A tryptophan on the N-terminal loop is the landmark of this site on nicotinamide-nucleotide amidase from Micrococcales. Beside the loop lies a helical surface rich in charged side chains. An 84-residue minibinder was varied against this site, each variant being made from the best design so far. All structures and changes in binding described here came from computation, and none was measured.

The target, possibly a single domain of the enzyme: MVDFALDWTVDQCLDALVEAVRSSGCSIATAESLTGGQLAAALSSAAAASDWYKGGIVAYQSDVKHGLLSTPAGPVVTAETASAMAVSVAHLLGARFSLGVTGVGGPDPQDGVSPGTVFVATFEDGKTAEVTRHNFSGQPLEILQQTVCASLRQITRRIKSGDP

The starting binder: DEERRLFARALIYADVIAEKIAEFLEKAFGDENKLVKVKQKLKPKEDENGNPYFVFKIKFEFSDGTTVEVEIELTEKDIDEFFQ

The predicted pose of the binder on its target:
């Protein structure tokens, strides 16, 4: 799996997402865990976000993921968990597109998974979720920032690839 | 704000181009030489008449240490056609 390293700021990633949303006329919801609300904060800060950003869920602990977002039982840093988070939040919030994000920010491993392992799922209502596994490097804060940028980039690509 | 929107559209188009080239290179190099990193740079420029365009530079790094560098000019017309 290839990771594209963007030389862009979070603001540039947001500007690209806003343009994709504008051309597509779509709505977005997010489910996040390790980022602790940073993904939702980034999206809600974007131009005209009240027109297209439905909102987000911070499912920080496993029982919240299992109960609210219908994730599979057991360890939660998996492609299947990210996929379930994206699908569930799209349906719960009534959004055409969604992100589901789970991973390990560190510094300690979680369930045998090393820091920097992050799964980002994108989903479009009525279609299948697509999940990308990332192996980010750096300190916890750097891992979270990379996660936000990668998530914004992935949903932007998903929206543009869905255009007629 | 129009400059900001044009740059945002350029970023979207550039990212799509990079993905297409990456797919091509992966097929060309086969399963044994994996693409491991892609670095991108997009710089705004002006032509002789003051019209905006962008220089997009991409560097692809493969598992055997091979690198491929690509430089593309993206005009406002190119970007507009992508969004039609």
């Amino acid at each position: 799996m290839v990771d594209f390293a963007l030389d862009w700021t979070v603001d540039q990633c947001l500007d690209a997402l806003v343009e994709a949303v504008r051309s597509s006329g779509c709505s977005i919801a997010t489910a996040e865990s390790l980022t602790g609300g940073q993904l939702a904060a980034a999206l809600s800060s974007a131009a005209a976000a009240s027109d297209w950003y439905k909102g987000g869920i911070v499912a920080y602990q496993s029982d919240v993921k299992h109960g609210l977002l219908s994730t599979p039982a057991g360890p939660v840093v998996t492609a299947e968990t990210a996929s379930a988070m994206a699908v569930s939040v799209a349906h719960l919030l009534g959004a055409r597109f969604s992100l589901g994000v789970t991973g390990v920010g560190g510094p300690d491993p979680q369930d045998g998974v090393s820091p920097g392992t992050v799964f980002v799922a994108t989903f479009e209502d009525g279609k299948t979720a697509e999940v990308t596994r990332h192996n980010f490097s750096g300190q916890p804060l750097e891992i979270l920032q990379q996660t936000v940028c990668a998530s914004l980039r992935q949903i932007t690509r998903r929206i543009k690839s869905g255009d007629p | 704000d129009e400059e900001r929107r044009l740059f945002a559209r350029a970023l979207i188009y550039a990212d799509v181009i990079a993905e297409k080239i990456a797919e091509f290179l992966e097929k060309a190099f086969g399963d044994e030489n994996k693409l491991v990193k892609v670095k991108q740079k997009l710089k705004p420029k002006e032509d002789e008449n003051g019209n905006p365009y962008f220089v997009f530079k991409i560097k692809f790094e493969f598992s055997d240490g091979t690198t491929v560098e690509v430089e593309i000019e993206l005009t406002e017309k190119d970007i507009d056609e992508f969004f039609q």

In the starting model, the binder's first helix made most of the contacts. Its R4 formed a salt bridge with target D15, its R5 and R9 with target E19, and its own D15 with target R153 and R157. Binder L11 and D15 leaned on the tryptophan, W8. The binder's first strand ran alongside the target's N-terminal loop, and its second helix reached target K160.

The first variant, E19H+E26S+V55P, was predicted to strengthen binding greatly. In the first helix, binder E19 had only grazed target F4 and R157, whereas histidine rested against both and hydrogen-bonded to the arginine. A flat ring plausibly suited these flat neighbors, though its effect was not isolated. Neither S26 nor P55 held a steady target contact. Elsewhere, binder K37 met target D3, and binder F7 eased off target Q12. All three mutations were kept.

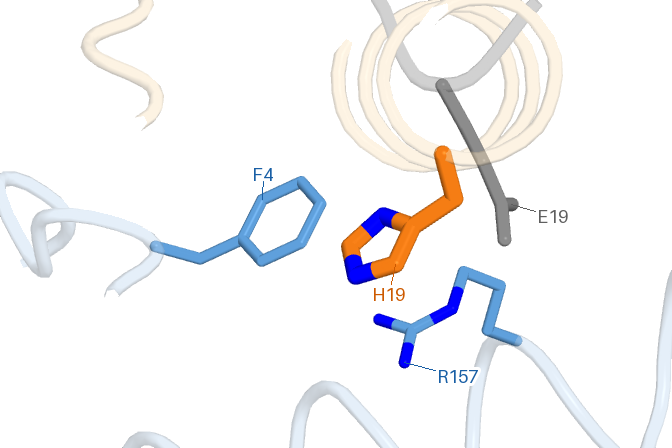
Binder mutation E19H, with the old side chain in gray, the new one in orange, and target F4 and R157 in blue. Dashes in these pictures mark polar contacts in a single prediction; the text goes by what most predictions agree on, which may be fewer bonds.

With R5G+L35M+F83L, predicted affinity decreased sharply. Glycine gave up R5's salt bridge to target E19 and may also have loosened the first helix. In the second helix, F83 had covered target S23 and K160, but leucine only skimmed K160. Methionine at loop position 35 preserved the contact with target V2, making it the least obvious culprit.

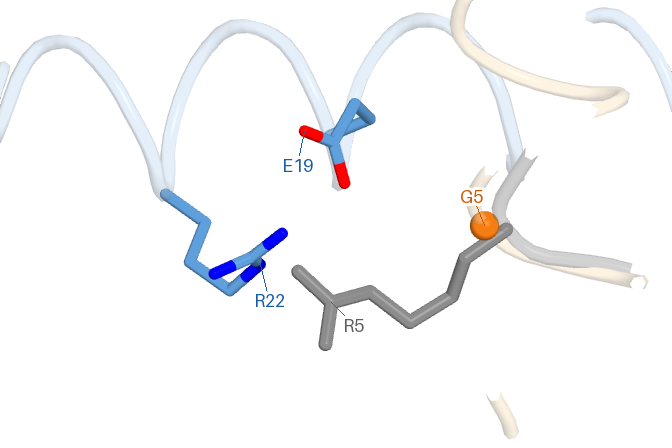
R5G on the binder, beside target E19 and R22.

I12A+V70I was predicted to improve binding and became the best design so far. Binder I12 had pressed against target A16, A20, T156 and K160, while alanine made only glancing contacts. The isoleucine may have been too bulky for the helix to settle comfortably. Position 70, in the fourth strand, had no steady contact either way, and binder F83 now reached target E19.

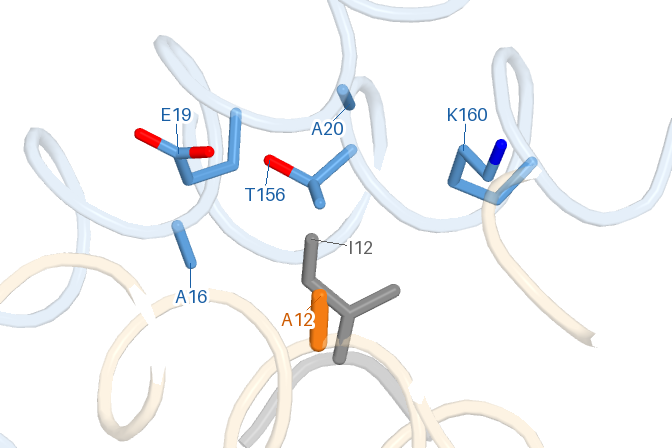
I12A, facing target A16, E19, A20, T156 and K160.

R9N+L11V+A12Q was predicted to destabilize the complex severely. The binder could no longer be placed reliably, so only its earlier contacts offered clues. Asparagine removed the charge that R9 had paired with target E19, valine shortened the side chain lying on target W8 and Q12, and glutamine returned bulk to binder position 12.

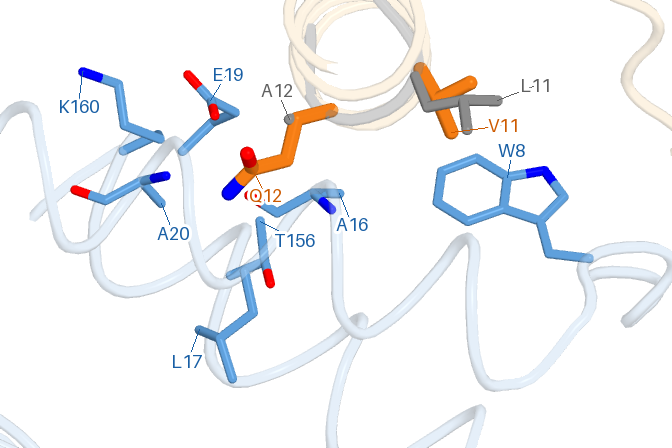
L11V and A12Q laid onto the earlier design's pose, near target W8, A16, T156 and K160.

Predicted affinity also fell steeply for R5E+L11Y+A12Y+H19L, and its binding geometry was uncertain. Glutamate at position 5 would face a like charge in target E19, and the tyrosines probably crowded the helix's contact face. Leucine could not supply the hydrogen bond that H19 had made to target R157.

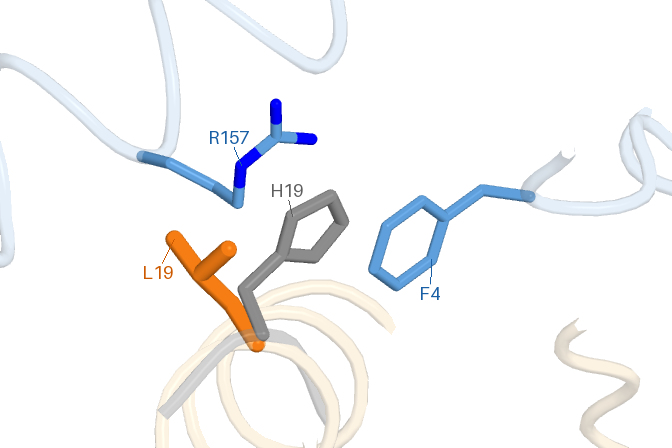
H19L superimposed on the earlier pose, with target F4 and R157.

F7D+A8I+Q40D+F82I was predicted to impair binding heavily, leaving no dependable model of the complex. Binder A8 had sat directly against target D15, where a branched side chain may not fit. The new aspartates also brought negative charge toward an acidic part of the target, and F82I removed a ring that had lain against target K160.

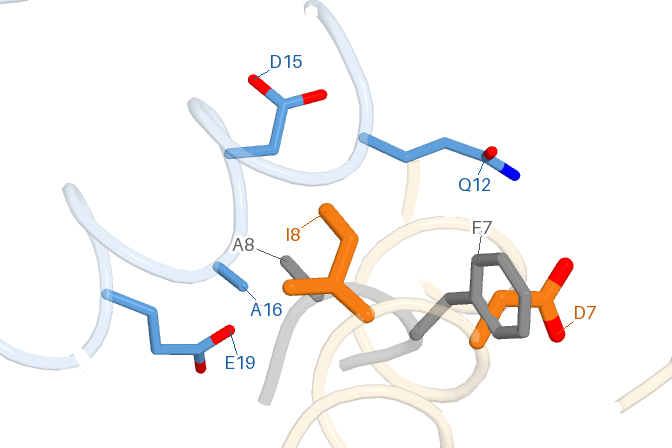
A8I and F7D, opposite target Q12, D15, A16 and E19.

For A8K+H19I+L35H+V38I, the prediction was much weaker binding, with no trustworthy placement. Binder H19 and V38 had both touched target F4, and L35 had touched target V2, so the hold on the N-terminal loop was altered in several places together. Lysine might seem a natural partner for target D15, but position 8 may have lacked room for it.

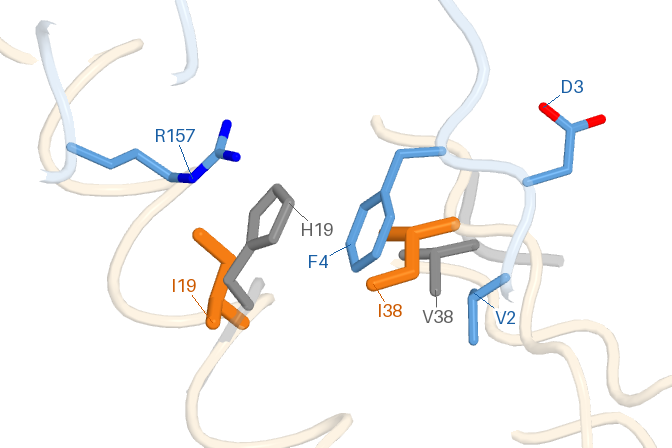
V38I and H19I overlaid on the earlier pose, alongside target V2, D3, F4 and R157.

A12V+D15E+K37R+F82M was predicted to weaken binding. Yet valine regained contact with target A16, T156 and K160, glutamate kept the salt bridges to target R153 and R157, R37 added one to target D3, and M82 made a backbone hydrogen bond to target K160. Binder V16 did slip off target R157, but the contacts did not readily explain the result.

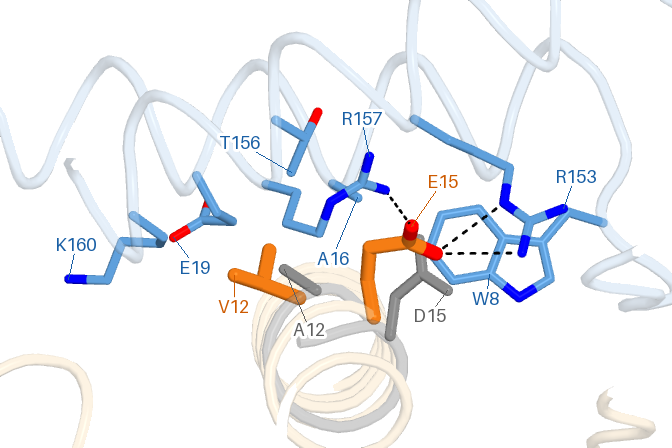
D15E and A12V among target W8, A16, R153, T156, R157 and K160.

R9Q+V38M lowered predicted affinity. Glutamine still reached target E19, with a hydrogen bond replacing the salt bridge. In the first strand, V38 had lain against target F4 and made backbone hydrogen bonds to target D3 and A5, and methionine kept none of this. Valine favors an extended backbone, which may have helped the two chains pair.

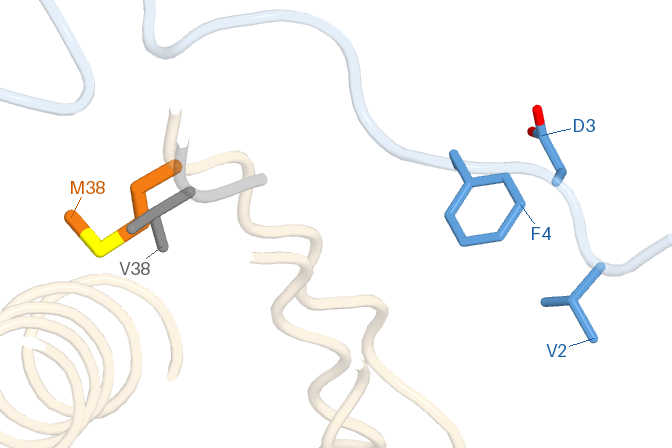
V38M next to target V2, D3 and F4.

A18I+D31P+Q40A+F56L was predicted to stabilize the complex, and all four mutations were carried forward. Where A18 in the first helix had hardly reached target F4, isoleucine nestled against both F4 and L6, probably filling a hydrophobic gap. A40 stayed in light contact with the target loop, while P31 and L56 had no steady contacts. Binder A14 and D15 settled against target W8 and R153, respectively, although H19 lost its hydrogen bond to target R157.

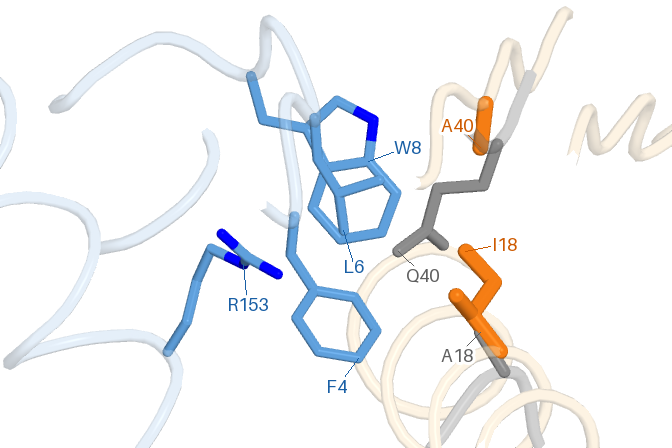
Q40A and A18I, with target F4, L6, W8 and R153.

A large drop in predicted affinity followed D15W+V16Y+V38G+K39Y, and the binder's position became unclear. Tryptophan could not replace the aspartate's salt bridges to target R153 and R157, and tyrosine added bulk next door. Glycine, meanwhile, removed the side chain that met target F4 and probably made the pairing strand too flexible.

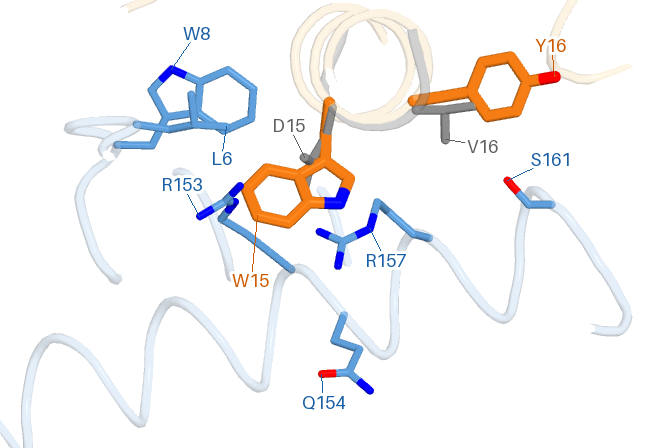
D15W and V16Y placed on the earlier pose, near target W8, R153, R157 and S161.

A22F+V36A+F83S was predicted to weaken binding substantially. The new ring in the first helix reached target V2 as well as F4, but position 36 lost its backbone hydrogen bond to target D3. Serine traded F83's broad contact with target E19, S23 and K160 for a backbone hydrogen bond to K160. The losses apparently outweighed any gain.

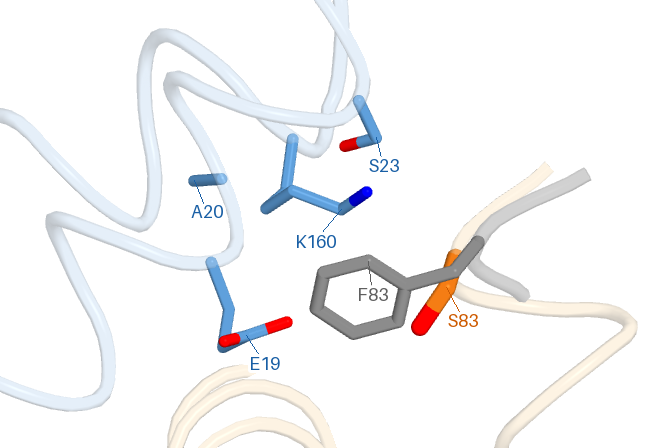
F83S beside target E19, A20, S23 and K160.

With A8M+L35I+F83E, the complex was predicted to be far less stable, and no reliable arrangement emerged. Methionine enlarged the small residue facing target D15. Glutamate could in principle pair with target K160, but it would also lie near target E19 and lacked the phenylalanine's broad nonpolar face.

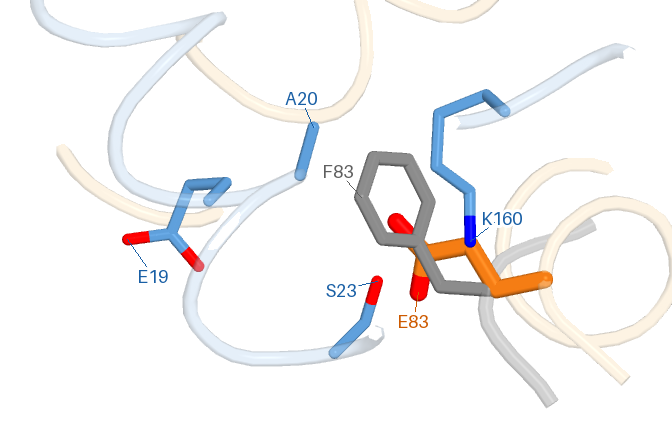
F83E mapped onto the earlier pose, with target E19, A20, S23 and K160.

R5N+L11F+A12L+K39V was predicted to impair binding severely. With the bound geometry unresolved, the likely causes were familiar: asparagine gave up a salt bridge to target E19, and larger residues at binder positions 11 and 12 may have pushed the helix away from target W8 and A16.

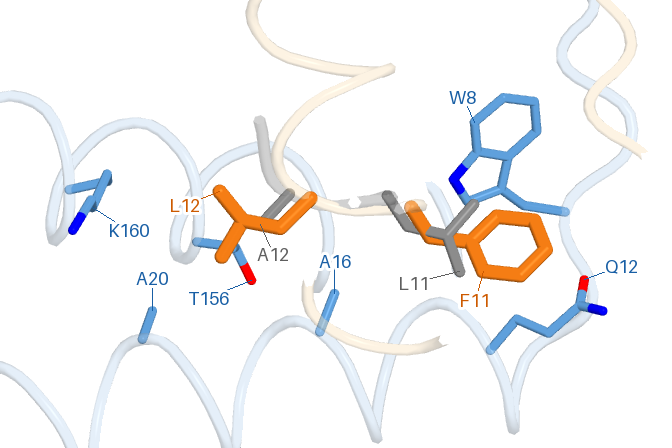
L11F and A12L, facing target W8, Q12, A16 and T156.

R4H+A40F decreased predicted affinity markedly, and the binder found no convincing placement. Histidine, shorter and mostly neutral, was probably a poor substitute in R4's salt bridge to target D15. A40 had lightly brushed the target loop from A5 to W8, where a phenyl ring might collide. Either mutation could have been responsible.

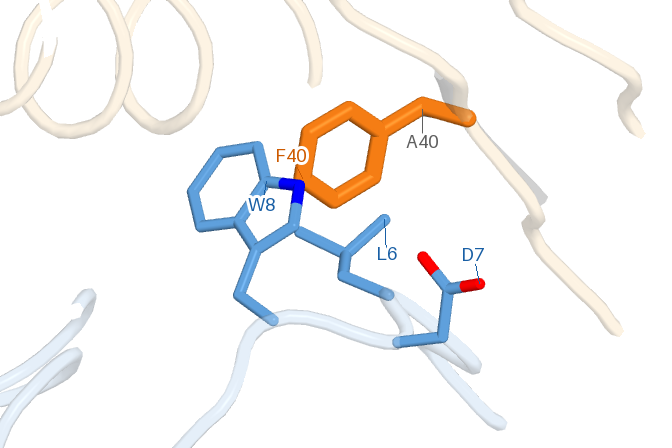
A40F set onto the earlier pose, by target L6, D7 and W8.

R9Q+D15E+I18F was predicted to destabilize the complex greatly. Phenylalanine lay against target W8, abandoning the isoleucine's contacts with F4 and L6. Binder E15 kept the salt bridges to target R153 and R157 but lost W8, and Q9 again offered target E19 a hydrogen bond without the charge. The ring may simply have been the wrong shape for the space by F4.

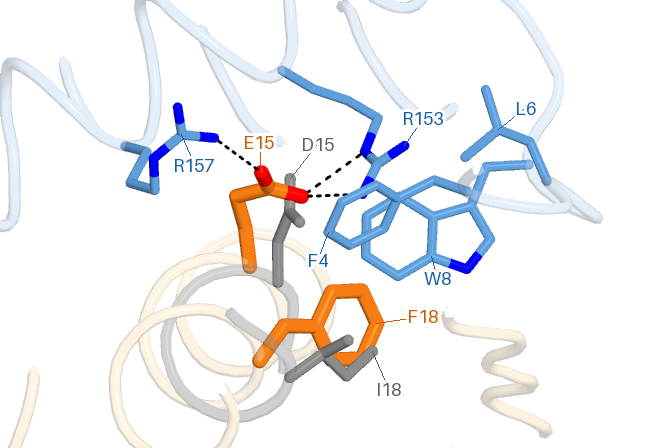
D15E and I18F amid target F4, L6, W8, R153 and R157.

Predicted binding was far weaker for A8Q+I18L+A40L, whose place on the target could not be settled. Two alanines grew, one facing target D15 and one beside the target loop, so crowding was a reasonable explanation. Whether leucine alone could have served against target F4 and L6 remained unknown.

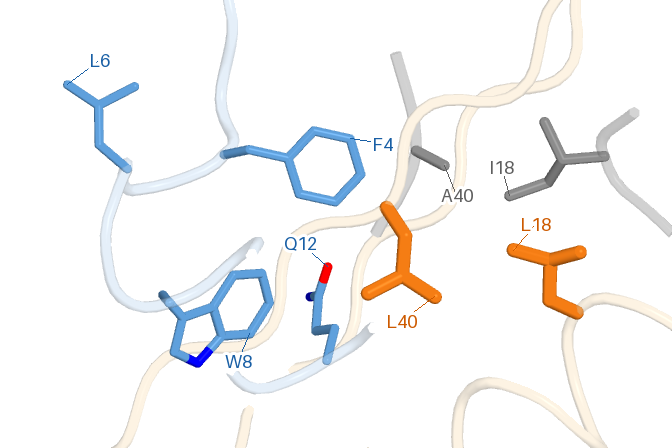
A40L and I18L near target F4, L6, W8 and Q12.

I18D+V36L+K37N was predicted to impair binding. Aspartate still touched target F4 but lost L6, and it put a charge in nonpolar surroundings. Along the strand, L36 lost the backbone hydrogen bond to target D3, and N37 only brushed that residue. Binder H19 regained its hydrogen bond to target R157, apparently too little to compensate.

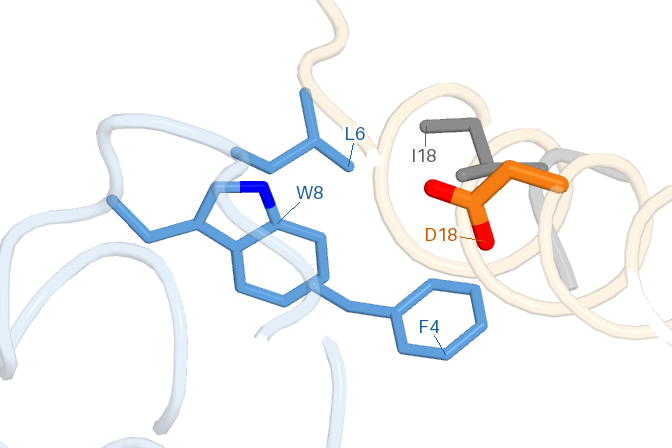
I18D with target F4, L6 and W8.

The best design overall was the one produced by A18I+D31P+Q40A+F56L, which also carried E19H+E26S+V55P and I12A+V70I. It was predicted to bind far more strongly than the starting binder, and its interface was modelled with confidence.

Its sequence: DEERRLFARALAYADVIIHKIAEFLSKAFGPENKLVKVKAKLKPKEDENGNPYFPLKIKFEFSDGTTVEIEIELTEKDIDEFFQ

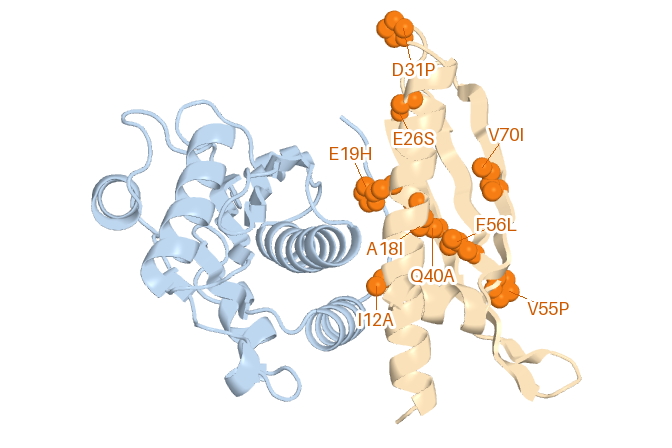
The whole final complex, with the target in pale blue, the binder in pale orange, and side chains that differ from the start as orange spheres.

Because mutations always came in groups, the lessons for single positions are inferences. The predictions favored a first helix with charges matched to the target: arginines at binder positions 4, 5 and 9 for target D15 and E19, and aspartate at 15 for target R153 and R157. They also favored leucine at 11 against target W8, isoleucine at 18 against target F4 and L6, and histidine at 19 against target F4 and R157.

Beyond that helix, the predictions preferred valines at binder positions 36 and 38, in a strand paired backbone to backbone with the target's N-terminal loop, and phenylalanines at 82 and 83 over target K160. Alanine fared best at 8, 12 and 40. The changes to avoid, by these predictions, were adding bulk at those small positions, removing the matched charges, disturbing the strand pairing, and replacing nonpolar contacts with polar or charged side chains.